Mutations in a minibinder against the ribonuclease P protein of Gemella

The starting design is a 63-residue minibinder with three helices, all of which touch its target, the protein component of ribonuclease P from Gemella. Every structure and effect described here comes from computational prediction, and none has been confirmed by experiment.

Target sequence: MKKEYRVKRSQDFDNIIRKKQSFANRQFVIYYQKNNLDHMRLGISVSKKLGKAFERNKIKRYIRETFKTRKELVKNYDIIVIARPGAKDMPFLEFGSSIDHVLKRSKLMKAKRS

Starting design: DEEEFRKKVRSAISFLNEGEPKQAIVMIEYIEAISDKDEARLEDLIENGKPKEAIALLESLLQ

Co-folded model of the target and the binder:
Amino acid sequence: MKKEYRVKRSQDFDNIIRKKQSFANRQFVIYYQKNNLDHMRLGISVSKKLGKAFERNKIKRYIRETFKTRKELVKNYDIIVIARPGAKDMPFLEFGSSIDHVLKRSKLMKAKRS
Amino acid sequence: DEEEFRKKVRSAISFLNEGEPKQAIVMIEYIEAISDKDEARLEDLIENGKPKEAIALLESLLQ
């Protein structure tokens, strides 16, 4: 994902978490905050409990790939995705359904067109 | 980098001082430079209602 779609600064991360708007399933916790941009931004955190660096980087890559196709379908929010132990060793296709679950439950998906 | 590490540690301390233990743990887990041993100790201290001891440990990481 391009830099403009990423939450990278510690201050931005801190601000989003302070808002306390969150939702969790077994695989992910998301924290989210409405932004003043024309697109969503993504921040990713993977706990050291989930494995060695290469394992954590694989999980980060899967989350970025999942959002690559969804960035135009998500409301203009900053979203921090935190991987939980349930995401370890999960196949890539299951990342999509699990992430969609937390996005839908948090009402972060744009309205469908009919 | 070193500046972002220090900002994250200070943010975790701030959450603890504000009585926000869940947010402090989320920030601590976001900090890649903290050892597995220190992360486990910090989470244990916070979960058992010992935020001052967790702050002391976090402050030691800034030395």

The binder's first two helices place Phe15, Val26, Met27 and Tyr30 against a largely nonpolar patch around target Phe13 and Ile17. Binder glutamates pair with the target's Arg18, Lys20, Lys49 and Lys60, while the backbone of the loop before the third helix hydrogen-bonds to target Lys48. Each variant is compared with the parent sequence, the best design up to that point.

Met27Glu changes a second-helix residue that rests against target Phe13 and Asp14. The variant ranks far lower, and the prediction cannot place it reliably on the target. A carboxylate here probably loses nonpolar contact and is repelled by target Asp14.

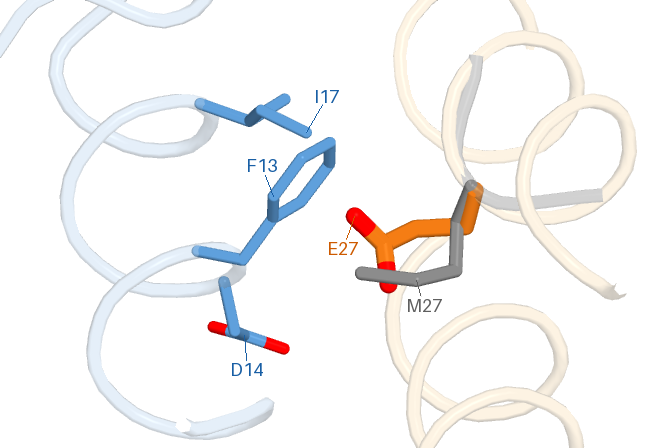
Met27Glu is overlaid on the parent's pose near target Phe13, Asp14 and Ile17, with the old side chain gray, the new one orange and target residues blue. In every panel, a dashed line is a polar contact in that particular model; the text goes by what most predictions agree on, which may be fewer bonds.

Phe15Lys replaces a first-helix ring that lies across target Asp14, Ile17 and Arg18. It is predicted to be strongly deleterious, and no dependable binding mode emerges. Lysine likely covers this surface poorly and brings a positive charge close to the target's arginine.

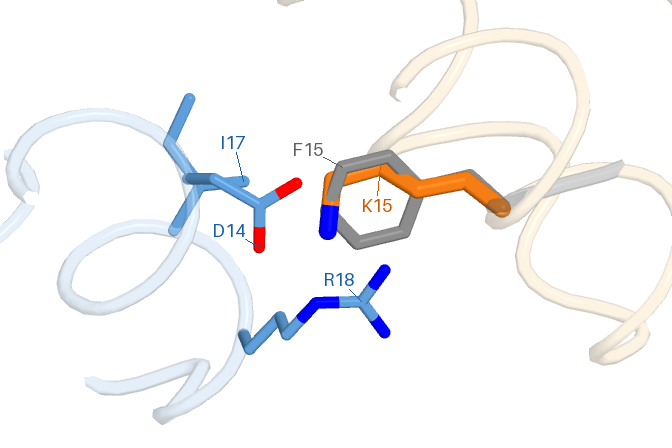
Phe15Lys is overlaid on the parent's pose beside target Asp14, Ile17 and Arg18.

Ile31Val shortens a loop residue that only grazes target Lys48. The mutation is predicted to be neutral and is not kept. Valine makes the same marginal contact, suggesting that the missing carbon contributes little.

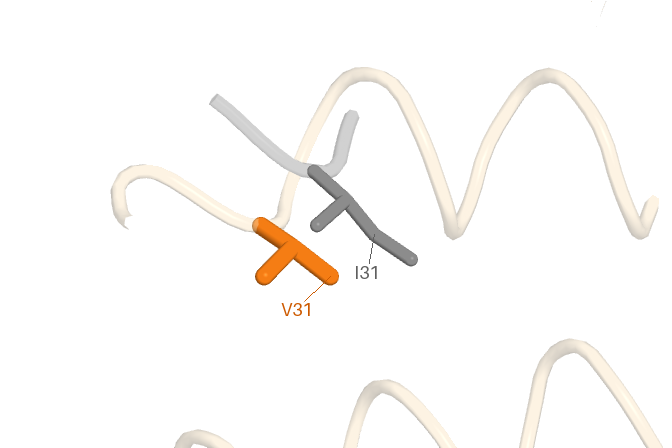
Ile31Val is shown with no target residue near enough to draw.

Glu43Gln removes the charge from a third-helix residue that forms a salt bridge with target Lys49. The variant ranks higher and becomes the parent sequence. Glutamine holds that lysine through a hydrogen bond, and binder Glu39 gains a salt bridge to target Lys48. The benefit may come from this neighboring pair more than from the amide itself.

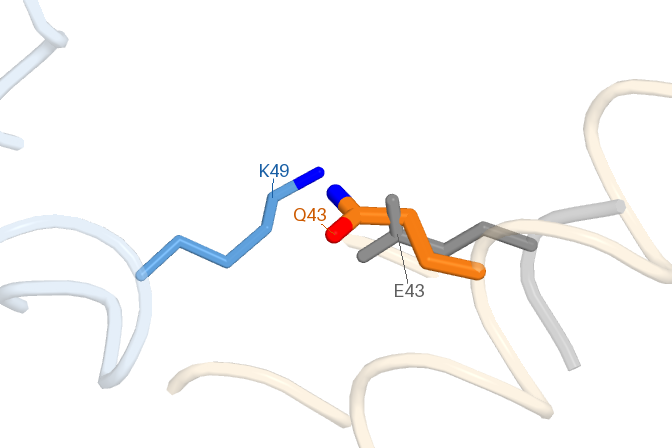
Glu43Gln is shown with target Lys49.

Tyr30Phe takes the hydroxyl off a second-helix ring that contacts target Phe13. This variant is expected to be a weaker binder. The ring contact survives, so the hydroxyl appears useful, although the contacts do not show why.

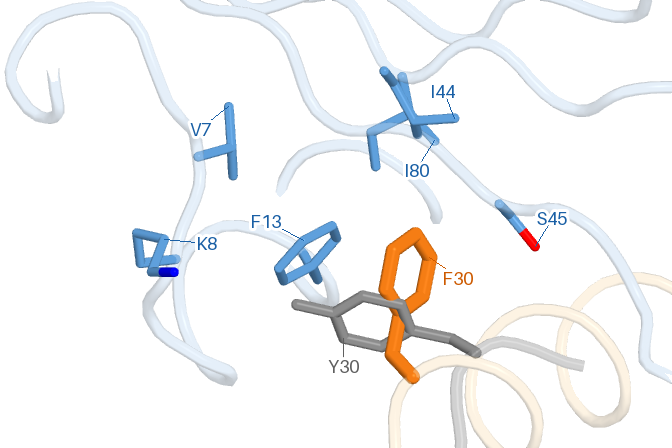
Tyr30Phe is shown among target Val7, Lys8, Phe13, Ile44, Ser45 and Ile80.

Ser11Phe puts a large ring in the first helix, where serine hydrogen-bonds to target Asp14. It ranks about level with the parent sequence, which is retained. The ring lies against target Ser10, Gln11 and Asp14, and this packing may offset the lost hydrogen bond.

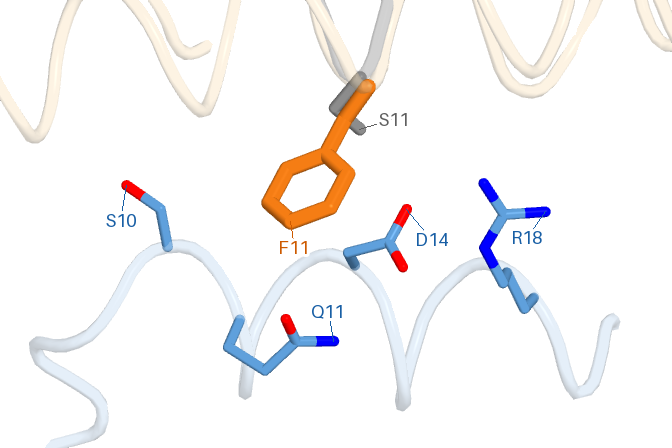
Ser11Phe is shown with target Ser10, Gln11, Asp14 and Arg18.

Tyr30Arg exchanges the ring beside target Phe13 for a flexible, charged chain. It is predicted to be deleterious. Arginine still reaches Phe13 and binder Asp36 gains a salt bridge to target Lys48, but binder Met27 loses contact with target Asp14. The site seems to prefer tyrosine's combination of ring and hydroxyl.

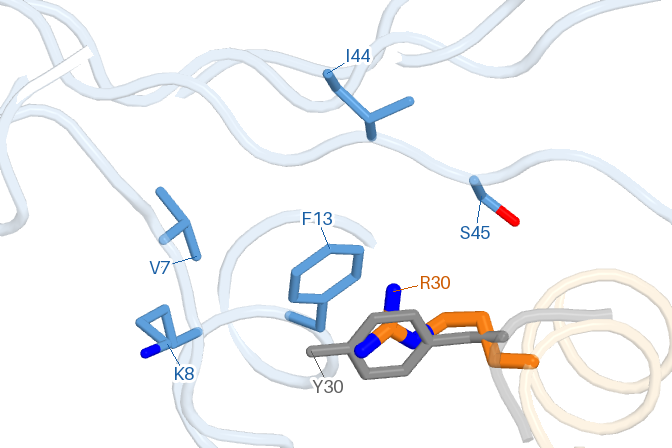
Tyr30Arg is shown among target Val7, Lys8, Phe13, Ile44 and Ser45.

Phe15Tyr adds a hydroxyl to the ring covering target Asp14, Ile17 and Arg18. The variant ranks lower. Yet it keeps that packing and adds hydrogen bonds to Asp14, while binder Tyr30 bonds to the backbone of target Val7 and binder Asp36 pairs with target Arg56. Stripping water from the hydroxyl may cost more than the new bonds repay.

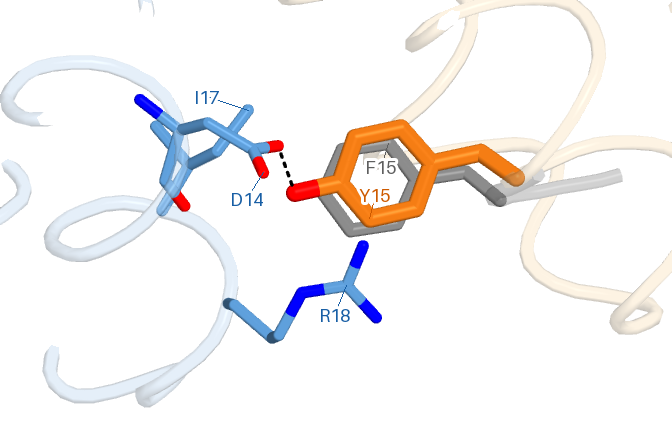
Phe15Tyr is shown against target Asp14, Ile17 and Arg18.

Phe15His offers those same target residues a smaller, polar ring. The result is expected to be a weaker binder. Histidine hydrogen-bonds to target Asp14 and touches Arg18 but no longer reaches Ile17; elsewhere, binder Gln23 meets target Lys20. Again, a polar interaction seems a poor substitute for nonpolar surface.

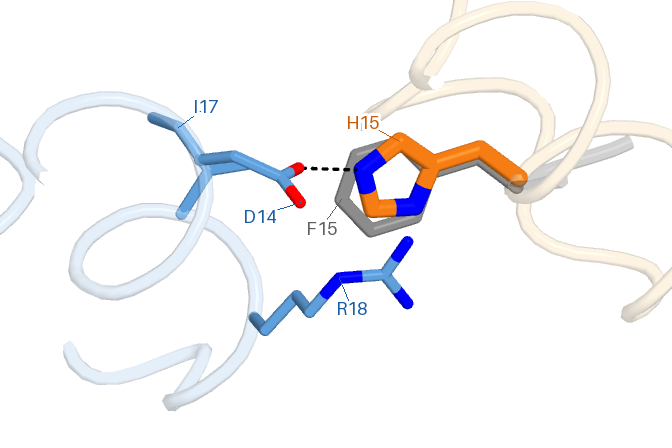
Phe15His is shown beside target Asp14, Ile17 and Arg18.

Ile31Glu introduces a charge at a loop position whose backbone, in the current parent sequence, hydrogen-bonds to target Lys48. It ranks lower. The glutamate finds no lasting partner on the target, and binder Met27 parts from target Asp14, although binder Glu29 and Asp36 gain polar contacts with target Ser47 and Lys48, respectively. Since valine is tolerated, a branched nonpolar residue may help shape this loop.

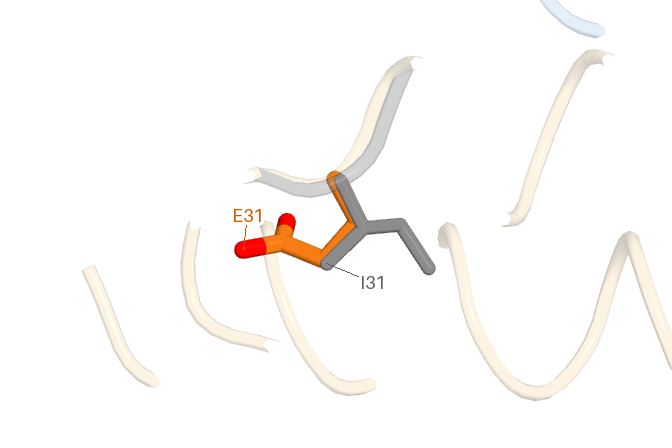
Ile31Glu is shown with no target residue within drawing distance.

Asp36Leu replaces a third-helix acid that rests against target Lys48 without forming a salt bridge. The variant is expected to be a much stronger binder and becomes the parent sequence, carrying Glu43Gln + Asp36Leu. Leucine also lies against Lys48, while binder Gln23 gains contact with target Lys20 and binder Glu32 loses its backbone hydrogen bond to target Lys48. Lysine has a long hydrocarbon stem beneath its charged tip, and leucine probably suits that stem better than aspartate does.

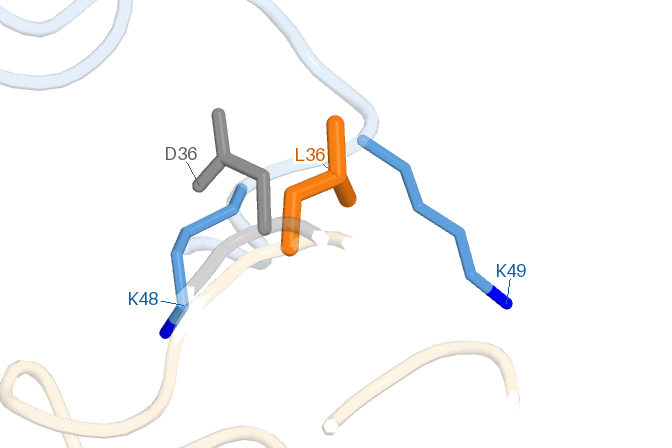
Asp36Leu is shown with target Lys48 and Lys49.

Phe15Leu substitutes an aliphatic side chain for the ring on target Asp14, Ile17 and Arg18. It is predicted to be neutral and is not carried forward. Leucine touches only Arg18. Binder Ser14 and Glu32 regain hydrogen bonds to target Arg18 and Lys48, respectively, and binder Glu4 loses one to the backbone of target Ser10. Taken with lysine, tyrosine and histidine, this suggests that nonpolar character matters more here than aromaticity.

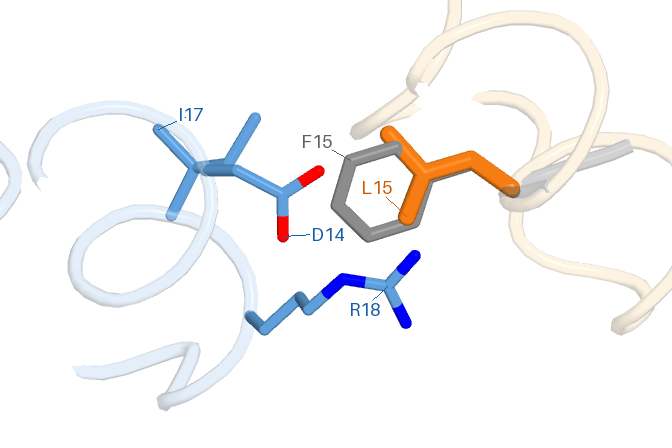
Phe15Leu is shown near target Asp14, Ile17 and Arg18.

Gln43Glu restores the original acid where glutamine hydrogen-bonds to target Lys49. The mutation is predicted to be beneficial, and the new parent sequence retains only Asp36Leu. The salt bridge to Lys49 returns, while binder Glu4 loses its bond to the backbone of target Ser10 in this prediction. The preference at position 43 has thus reversed, perhaps because an acid is more welcome once the nearby charge of binder Asp36 is gone.

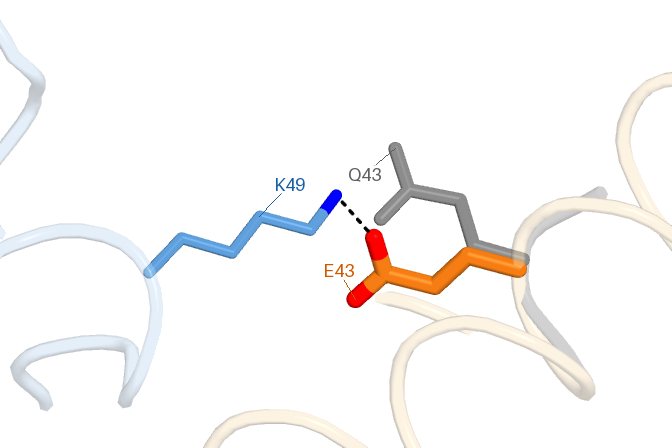
Gln43Glu is shown with target Lys49.

Ser11Asn places an amide where the serine hydroxyl bonds to target Asp14. The variant ranks far lower, and its position on the target becomes uncertain. Size alone is an unlikely cause, since phenylalanine is tolerated in an earlier parent sequence. The amide's bonding geometry may be unsuitable, but there are no reliable contacts to confirm this.

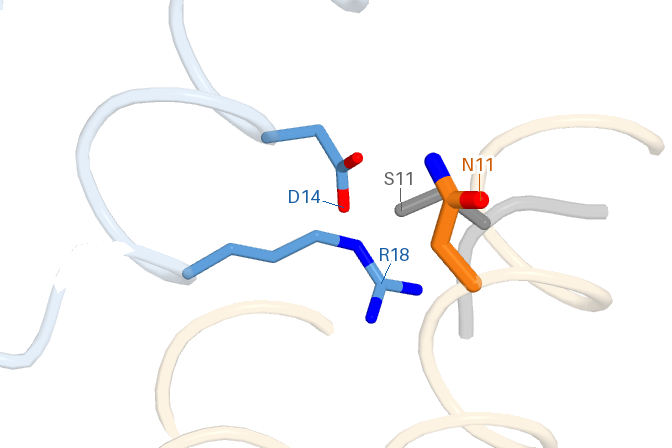
Ser11Asn is overlaid on the parent's pose near target Asp14 and Arg18.

Tyr30Phe is now made in the Leu36 background, where the tyrosine touches both Phe13 and Ser45 of the target. It is predicted to be strongly deleterious. Phenylalanine keeps only the Phe13 contact, and binder Met27 separates from target Ile17. The hydroxyl may help seat the second helix by extending the ring toward the target's strand.

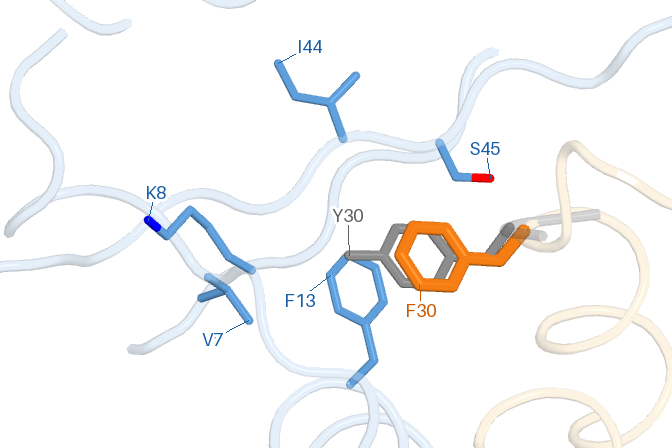
Tyr30Phe is shown among target Val7, Lys8, Phe13, Ile44 and Ser45.

Glu29Leu makes a second-helix residue that touches target Ser47 nonpolar. The variant is expected to be a much weaker binder. Leucine keeps that contact, new backbone hydrogen bonds link binder Leu29 and Tyr30 to target Ser45, and binder Glu39 adds contacts with target Lys48. However, Tyr30 no longer packs against Ser45, and that loss may outweigh the gains.

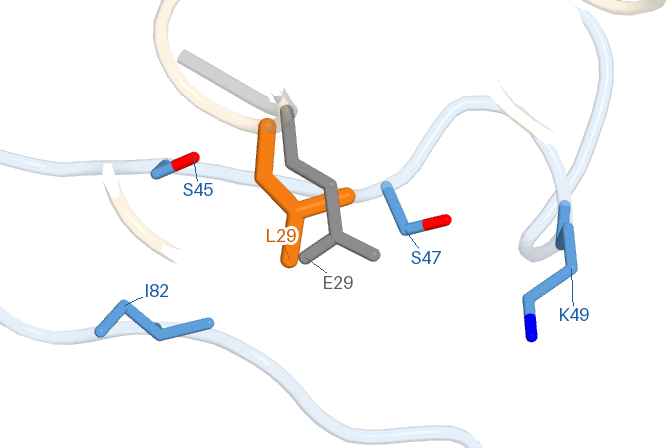
Glu29Leu is shown with target Ser45, Ser47, Lys49 and Ile82.

Glu4Asn shortens and neutralizes a first-helix residue that hydrogen-bonds to the backbone and side chain of target Ser10. It ranks far lower. Asparagine preserves those bonds, so the local contacts do not explain the drop. Binder Tyr30 again loses its packing against target Ser45, and reduced attraction to nearby target Lys8 and Arg9 may also contribute.

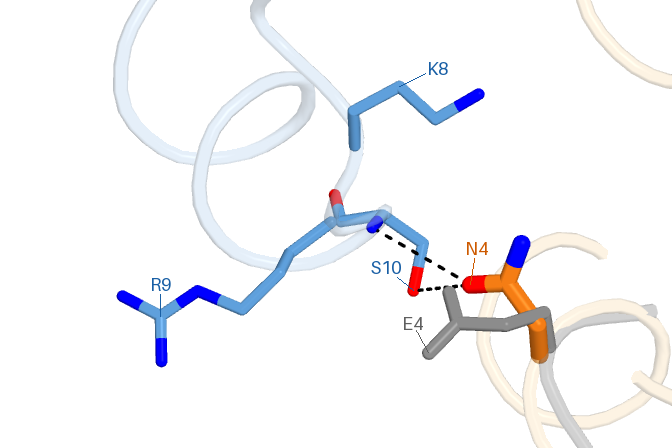
Glu4Asn is shown beside target Lys8, Arg9 and Ser10.

The best design overall differs from the start by Asp36Leu alone. It ranks far higher than the starting design and has a confidently predicted interface, in which Leu36 lies against both Lys48 and Lys49 of the target.

Final design: DEEEFRKKVRSAISFLNEGEPKQAIVMIEYIEAISLKDEARLEDLIENGKPKEAIALLESLLQ

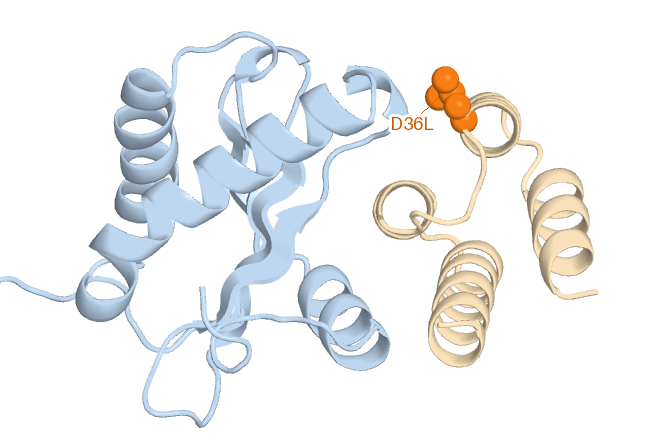
The final complex is shown with the target in pale blue, the binder in pale orange and the changed side chain, Leu36, as orange spheres.

Against this target, the predictions favor a nonpolar center bordered by acids. Binder Val26, which is never varied, and Met27 cover target Phe13 and Ile17. Binder position 15 does best with phenylalanine or leucine, position 30 with tyrosine reaching target Phe13 and Ser45, and position 36 with leucine against the target's lysines. Around these, the predictions favor glutamate at binder positions 4 and 29, and at 43 once Leu36 is present. Position 31 accepts isoleucine or valine, and position 11 serine or phenylalanine. The predictions argue against glutamate at 27 or 31, polar or charged groups at 15, asparagine at 4 or 11, leucine at 29, and phenylalanine or arginine at 30, even where such changes add hydrogen bonds or salt bridges.